# Elongation factor P and a 67-residue minibinder: a case study in interface chemistry

The target is elongation factor P from Bacteria, and the sequence shown may be one domain of it.

Target sequence: MYETSDFKKGLKLMVDGQPYVIVDFQHVKPGKGNQFSRTKMRSLLTGQNLERTFKSGEKFEVPNVENVEMTFLYKDDNGFNFMNQTNFEQLCMMDHEIGDAKNYLTENLVVVITLYNEKAVVVDVPNAVNLRVAQTDPGIKGDRVTGATKPATMETGLIVNVPLHINEGDVLRIDTESGDYVERVNQK

Starting binder sequence: MSVFEYRYGGPRIRVRLSPEHVAELRELFDKLNAIEREEGAESPEARLAFRLLVERNREFVEEQRRQ

In silico complex, binder last:
Amino acid sequence: MYETSDFKKGLKLMVDGQPYVIVDFQHVKPGKGNQFSRTKMRSLLTGQNLERTFKSGEKFEVPNVENVEMTFLYKDDNGFNFMNQTNFEQLCMMDHEIGDAKNYLTENLVVVITLYNEKAVVVDVPNAVNLRVAQTDPGIKGDRVTGATKPATMETGLIVNVPLHINEGDVLRIDTESGDYVERVNQK
Amino acid sequence: MSVFEYRYGGPRIRVRLSPEHVAELRELFDKLNAIEREEGAESPEARLAFRLLVERNREFVEEQRRQ
């Protein structure tokens, strides 16, 4: 059981039978009257924001939420398949559940999956990943046009604007927060 | 509220493998990690070891589902 004195940014708690994460809060101590907390939260199930006021000392259940490192194995008709690195349990997530994270999943990538009641609700990927270029127009030999870019389709389907010297088969470091090209890497 | 729809009629849940299957996958995973340290994660050897791990994982999951 949590209470309002336990509040901190990132605390996960049950409100109205659903799991939320606290994104901000303020304890208020009036000169007279009961203390309370103005609390901004985000649903772990929908991502929607909720703002509520709770009386100080109000109690909250701890959600059955767990963060687990998993290795991405493969995608098939059922979805994206992951394996727990410690107990080897497998989990499958569909496209709409995984969201934009699908653009950064390559085989053997380690991600953090948030589970609620043993169901995956969030996938967090590393800040940068290496992706191979699946398709782009040929590079221009001796390109000297500063700032010129072209679209490249990565192996995951992500479309990234890249410098003109990038070719099919190149491995690129991609920033997963922005989806932007960082650098070409020497990987095969 | 997020709605999870499974292709064949229910929420996807964790597949629980037998202790014997887990032990075999752990051995393959340990071998993969060792190869990655010695040859590099992008080496042909590491890629092969990973593919073998995935194939055994898929086989065990299918065996479990048939029971």

All structures and binding outcomes described here were computed by models; none was measured in an experiment.

1. The first round tried M1K, at the start of the binder's N-terminal loop. Met1 had no lasting contact with the target. The edit was computed to be neutral, and the working design stayed as it was. Lys1 found no steady partner either. A swap from an apolar to a charged side chain probably matters little where neither one meets the target.

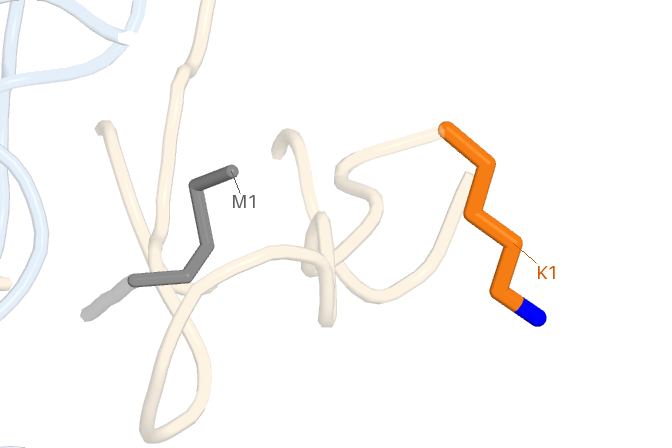
Close-up of M1K, with the old binder laid onto the new pose, the old side chain gray and the new one orange; target residues are blue in these close-ups, but none is near enough to be drawn here. Here and below, any dashes link polar atoms that lie close in one sampled model; the text follows the consensus of the predictions, so the two can differ.

2. The next edit was N57H, on the binder's second helix. Asn57 had lain against the target's Leu73 and formed a hydrogen bond to Gln90. The new version ranked higher by the model, so His57 was carried forward. The histidine packed against the target's Met83, Phe88 and Gln90, and its side chain hydrogen-bonded to the backbone of Phe88. Binder Leu17 also came to rest on Phe88, while a backbone hydrogen bond between binder Val15 and target Gln90 was lost. A likely reason is that histidine pairs a larger, aromatic surface with the ability to hydrogen-bond.

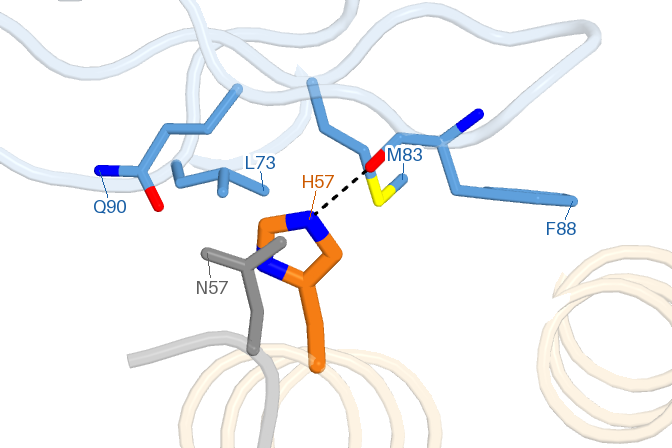
Close-up of N57H with the target's Leu73, Met83, Phe88 and Gln90.

3. G9E placed an acidic side chain in the binder's N-terminal loop. Gly9 had made only glancing contact with the target's Glu97 and Lys119. By the model, the edited binder was neither more nor less likely to bind, and the working design kept Gly9. Glu9 held no steady contact. Any attraction to Lys119 may have been offset by repulsion from Glu97, though the contacts do not settle this.

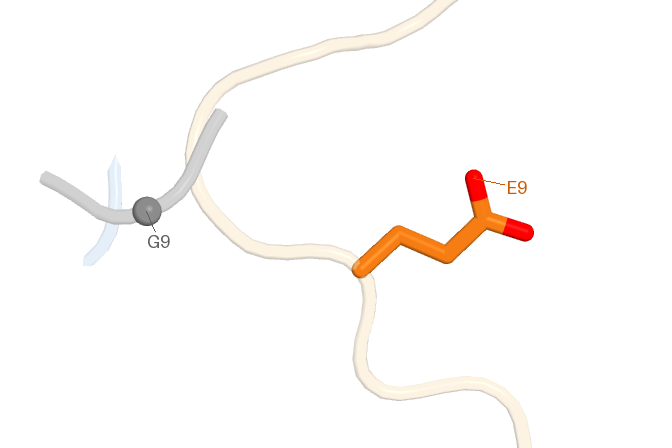
Close-up of G9E, with the old binder laid onto the new pose; no target residue is near enough to be drawn.

4. R12Q changed a loop residue just before the binder's first strand. Arg12 had joined the target's Cys92 through a backbone-to-backbone hydrogen bond. The outcome was computed to be level with the working design, which kept Arg12. Gln12 traded that bond for packing on the target's Leu91 and Ala120 and a side-chain hydrogen bond to the backbone of Ala120. The Val15 to Gln90 backbone bond also reappeared. The likely reading is that these gains and the loss roughly cancelled.

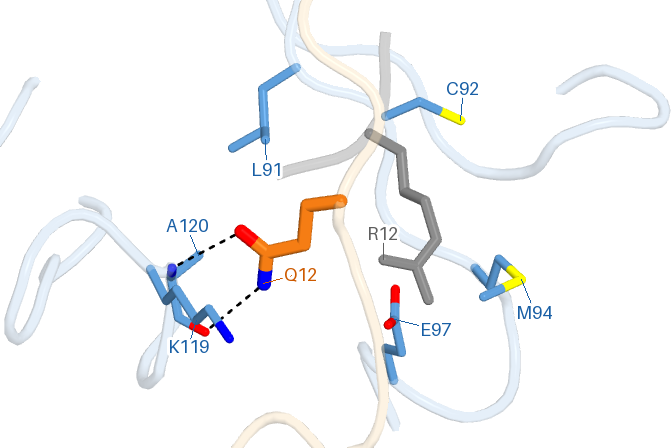
Close-up of R12Q with the target's Leu91, Cys92, Met94, Glu97, Lys119 and Ala120.

5. R14N shortened a side chain on the binder's first strand and removed its charge. Arg14 had formed salt bridges with the target's Glu89 and Glu118. Even so, the edit made no clear difference to the predicted ranking, and Arg14 stayed in the working design. Asn14 only grazed Glu89. The salt bridges may have added little because exposed charges must give up water to pair.

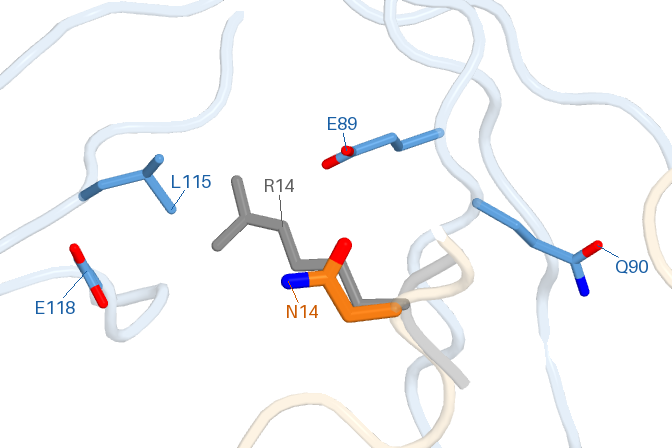
Close-up of R14N with the target's Glu89, Gln90, Leu115 and Glu118.

6. F50R put a long, charged side chain on the binder's second helix. Phe50 had packed against the target's Leu73, Glu107 and Asn108. The variant ranked lower by the model and was set aside. Arg50 kept only its packing on Asn108, and the hydrogen bond from binder Glu36 to that same target residue disappeared. The backbone bond between Val15 and Gln90 returned, but did not rescue the ranking. The loss of apolar, aromatic surface against Leu73 is a plausible cause.

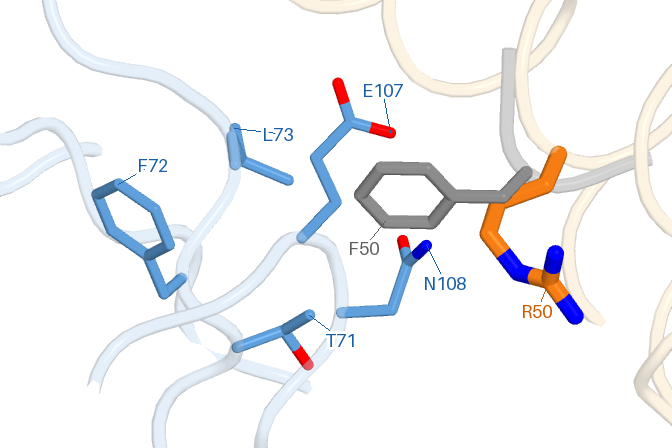
Close-up of F50R with the target's Thr71, Phe72, Leu73, Glu107 and Asn108.

7. P11I exchanged one apolar residue for another in the loop leading to the binder's first strand. Pro11 had rested on the target's Leu91 and Lys119. This edit was computed to be neither favorable nor unfavorable, and Pro11 was retained. Ile11 still packed on Lys119 but no longer on Leu91. Since both side chains are apolar, the similar result is unsurprising.

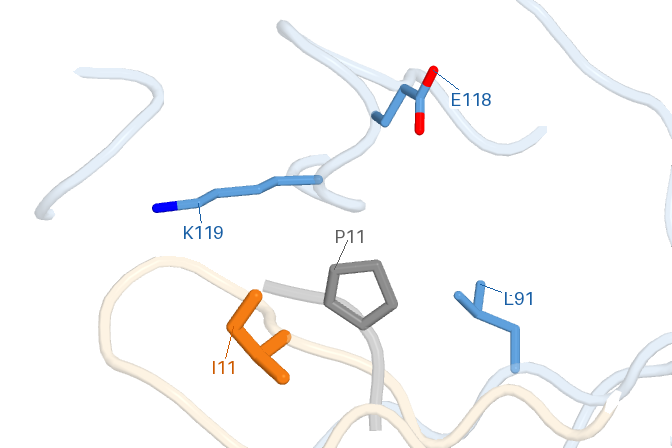
Close-up of P11I with the target's Leu91, Glu118 and Lys119.

8. R58L, next to His57 on the binder's second helix, replaced a charged side chain with an apolar one. Arg58 had touched the target's Tyr74 only lightly. The edit was computed to be unfavorable, and the working design kept Arg58. Leu58 touched Tyr74 just as lightly, while the binder shifted in its predicted placement and Arg12 moved onto the target's Leu91. The direct contacts do not explain the decline; the loss of a positive charge near the target's acidic Asp76 is one possible factor.

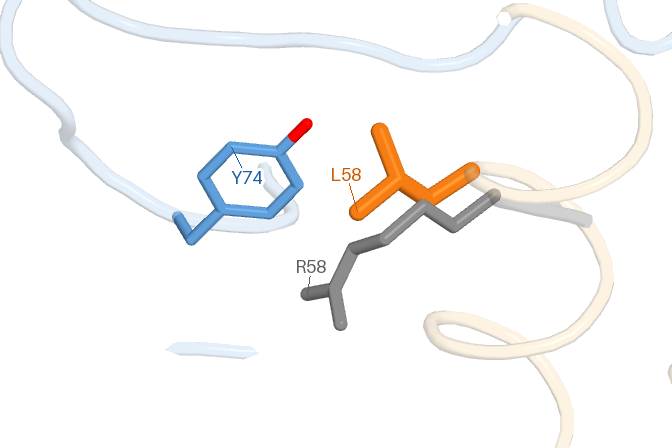
Close-up of R58L with the target's Tyr74.

9. M1Q returned to the binder's first residue, this time with a polar, uncharged side chain. In the working design, Met1 lay against the target's Asp124, Val125 and Pro126, and its backbone hydrogen-bonded to Asn127. The model ranked the two versions about equally, so Met1 stayed. Gln1 lost the packing but kept the backbone bond to Asn127. That surviving bond does not depend on the side chain's identity, which may be part of why the swap was tolerated.

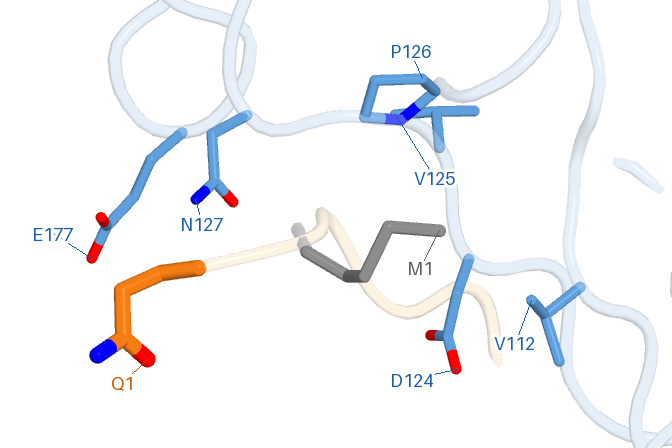
Close-up of M1Q with the target's Val112, Asp124, Val125, Pro126, Asn127 and Glu177.

10. Y6F removed a hydroxyl group from an aromatic residue in the binder's N-terminal loop. Tyr6 had packed on the target's Glu97, Val122 and Val123 and shared a backbone-to-backbone hydrogen bond with Val121. The predicted standing was essentially unchanged, and Tyr6 was kept. Phe6 preserved the backbone bond and reached more apolar neighbors, including the target's Met93, Ile98 and Ile113. Binder Val3, Arg7 and Arg12 gained contacts too. Why this broader contact brought no predicted benefit is not clear from the structure.

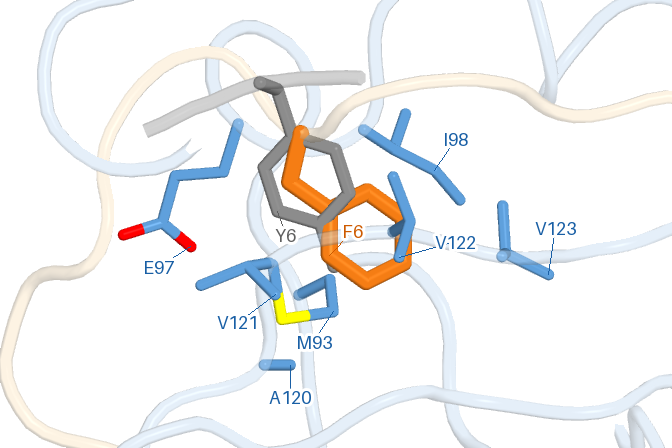
Close-up of Y6F with the target's Met93, Glu97, Ile98, Ala120, Val121, Val122 and Val123.

11. L25I rearranged the shape of an apolar side chain on the binder's first helix. Leu25 had packed on the target's Phe88. The edited binder was more likely to bind, by the model, and Ile25 joined His57 in the working design. Ile25 packed on the same phenylalanine. The binder's placement shifted, the Val15 to Gln90 backbone bond formed again, and His57 no longer packed on Phe88. Isoleucine's different branching may suit this spot better, but the contacts alone do not prove it.

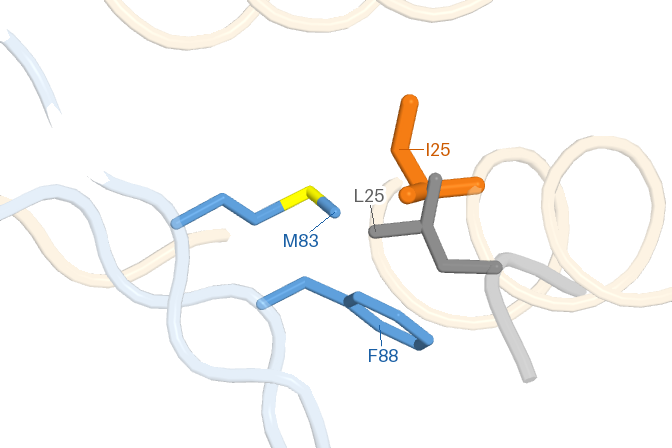
Close-up of L25I with the target's Met83 and Phe88.

12. E5V replaced an acidic residue with an apolar one in the binder's N-terminal loop. Glu5 had come only marginally near the target's Glu97, a residue of like charge. The model gave the edit no clear advantage or penalty, and Glu5 remained. The binder's placement shifted, and Val5 settled against the target's Arg42. Removing a weak like-charge encounter probably counted for little because the original contact was so slight.

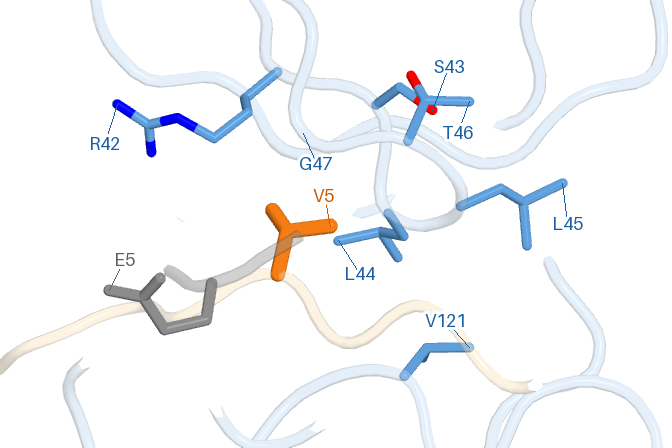
Close-up of E5V with the target's Arg42, Ser43, Leu44, Leu45, Thr46, Gly47 and Val121.

13. L17F enlarged an apolar side chain in the loop after the binder's first strand. Leu17 had just brushed the target's Phe88. The variant ranked far lower by the model, and Leu17 was kept. Phe17 made no more than the same faint contact with Phe88, and the whole binder moved in its predicted placement. The added bulk may have been hard to accommodate, although the listed contacts do not account for so large a drop.

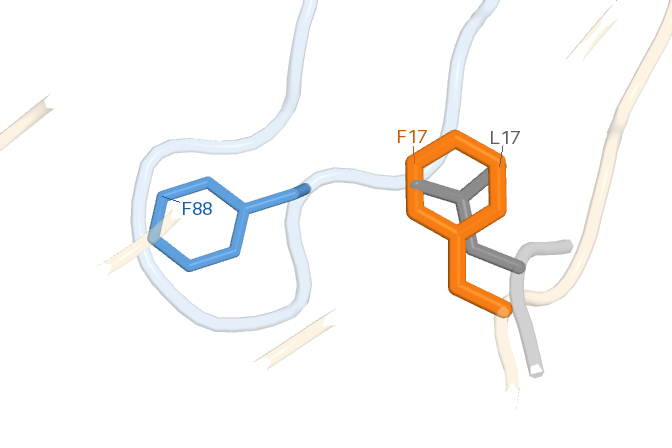
Close-up of L17F with the target's Phe88.

14. I13T introduced a smaller, more polar side chain on the binder's first strand. Ile13 had shared a backbone-to-backbone hydrogen bond with the target's Cys92. In predicted ranking the edit was on a par with the working design, which kept Ile13. Thr13 formed the same backbone bond, despite a shift in the binder's placement. Because the bond lies in the backbone, it could survive the change of side chain, which probably helps explain the result.

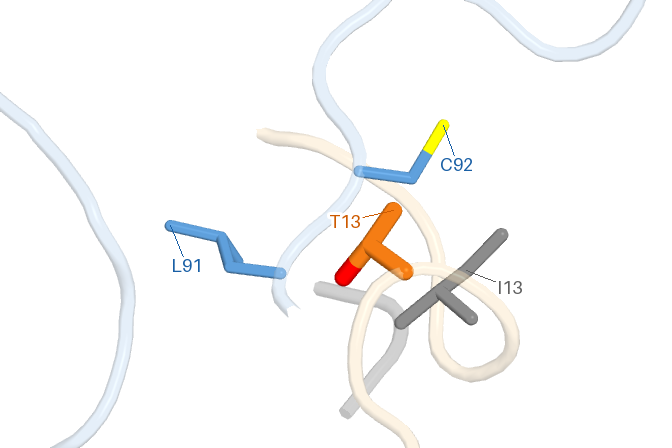
Close-up of I13T with the target's Leu91 and Cys92.

15. D30N neutralized an acidic residue on the binder's first helix. Asp30 had no lasting contact with the target. The edit was computed to make little difference, and Asp30 was left in place. Asn30 made no steady contact either, though the binder's placement shifted. With neither side chain engaging the target, the change in charge probably had little to act on.

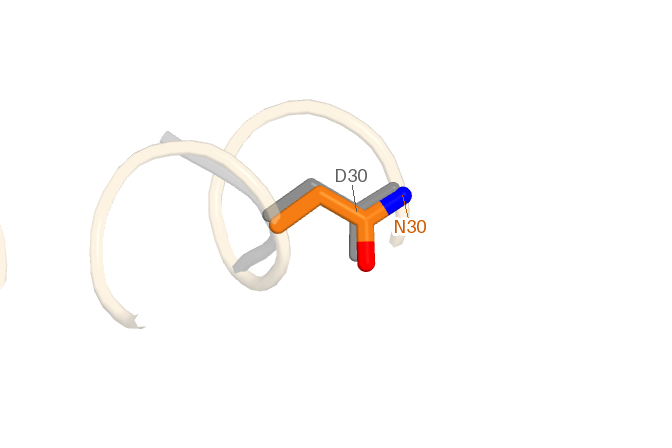
Close-up of D30N; no target residue is near enough to be drawn.

16. H57I tested a purely apolar side chain at a position edited earlier. His57 now packed on the target's Leu73, Met83 and Gln90, and its side chain hydrogen-bonded to the backbone of Phe88. The variant was less likely to bind, by the model, so His57 stayed. Ile57 retained only the packing on Leu73. The placement shifted, and binder Leu53 and Val61 lost their packing on Met83 and Gln90, respectively. Isoleucine cannot replace the histidine's side-chain hydrogen bond, a likely part of the cost.

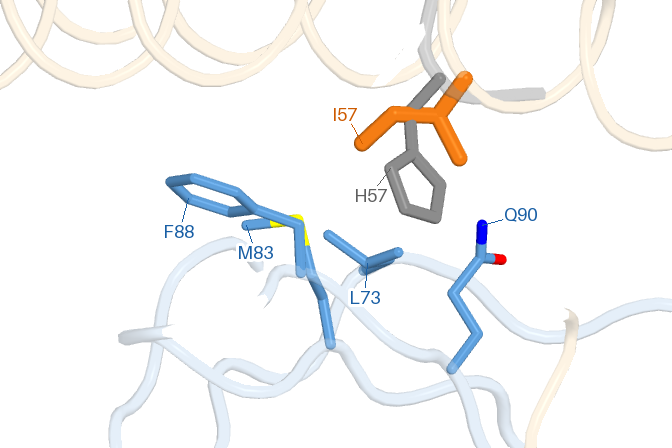
Close-up of H57I with the target's Leu73, Met83, Phe88 and Gln90.

17. H57N restored the starting residue at position 57, now alongside Ile25. The histidine's contacts were those described in the previous round. This edit, too, was computed to be unfavorable, and His57 remained. Asn57 formed a hydrogen bond to the target's Gln90 but lost the histidine's packing. The placement shifted, and binder Val22 and Val61 came away from Phe88 and Gln90, respectively. Asparagine is polar but smaller and not aromatic, so it probably covers this surface less well.

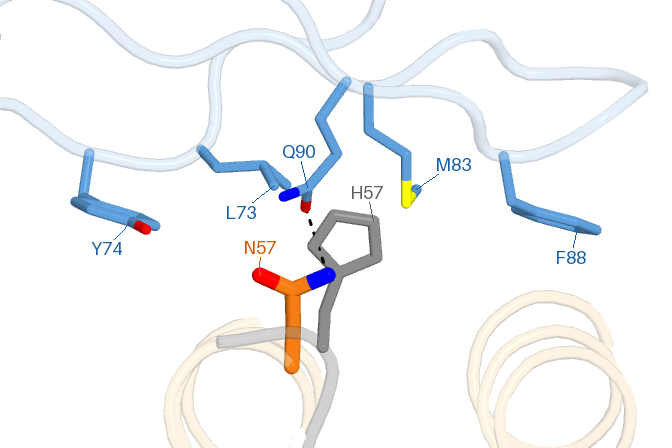
Close-up of H57N with the target's Leu73, Tyr74, Met83, Phe88 and Gln90.

18. R12T revisited the loop position before the binder's first strand with a short, uncharged side chain. In the working design, Arg12 had no steady contact with the target. The edit came out even in the predicted ranking, and Arg12 was retained. Thr12 packed on the target's Leu91, and its side chain hydrogen-bonded to the backbone of Ala120. These contacts, much like those of glutamine here, brought no predicted gain; perhaps they only offset the cost of losing water.

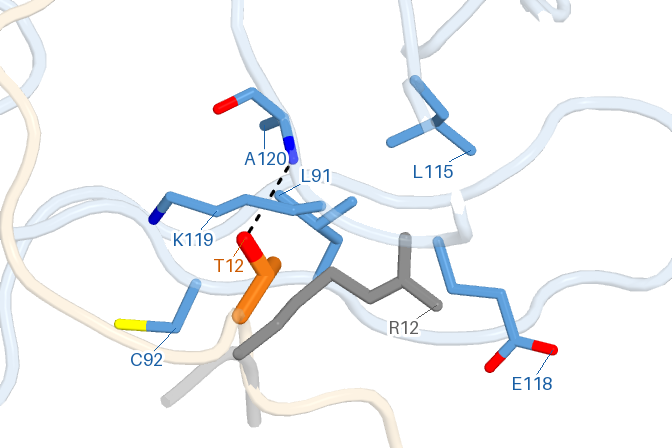
Close-up of R12T with the target's Leu91, Cys92, Leu115, Glu118, Lys119 and Ala120.

The best design overall was the one carrying N57H + L25I. It ranked far higher than the starting binder by the model, and its predicted interface was confident.

Final binder sequence: MSVFEYRYGGPRIRVRLSPEHVAEIRELFDKLNAIEREEGAESPEARLAFRLLVERHREFVEEQRRQ

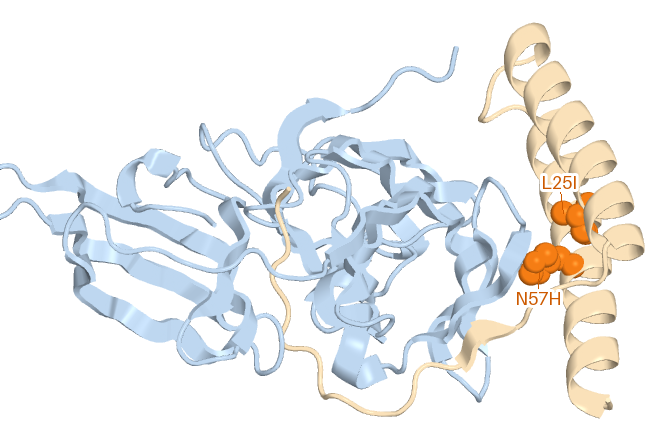
The whole final complex, with the target pale blue, the binder pale orange and the side chains that differ from the start shown as orange spheres.

What this target wants from a binder

The predictions favor a binder whose two helices cover the target's apolar patch around Leu73, Met83 and Phe88. Position 57 is the best-tested site. Histidine, which combines aromatic surface with hydrogen bonding, was favored there over both asparagine and isoleucine. Being polar or being apolar was not enough alone.

At position 25, facing Phe88, the predictions favor isoleucine over leucine, though the reason is uncertain. Position 50 appears to need an apolar, aromatic side chain against Leu73; arginine is best avoided. At position 58, arginine was favored over leucine. In the final model it packs on Tyr74 and forms a salt bridge with Asp76, which supports keeping a positive charge there. Leucine at position 17 should not be enlarged to phenylalanine.

The binder's N-terminal loop and first strand look more forgiving. Single edits at positions 1, 5, 6, 9, 11, 12, 13 and 14 left the predicted ranking about level, even when salt bridges or packing changed. Backbone hydrogen bonds to the target's strand can persist through such swaps, so these positions may be free to serve other needs, such as solubility. Each was tested with only one or two replacements, however, so tolerance of other side chains remains an open question.

The broader lesson is that new contacts do not guarantee a better predicted binder. The model favored a good match of size, polarity and aromaticity at the helical face over extra contacts at the edge.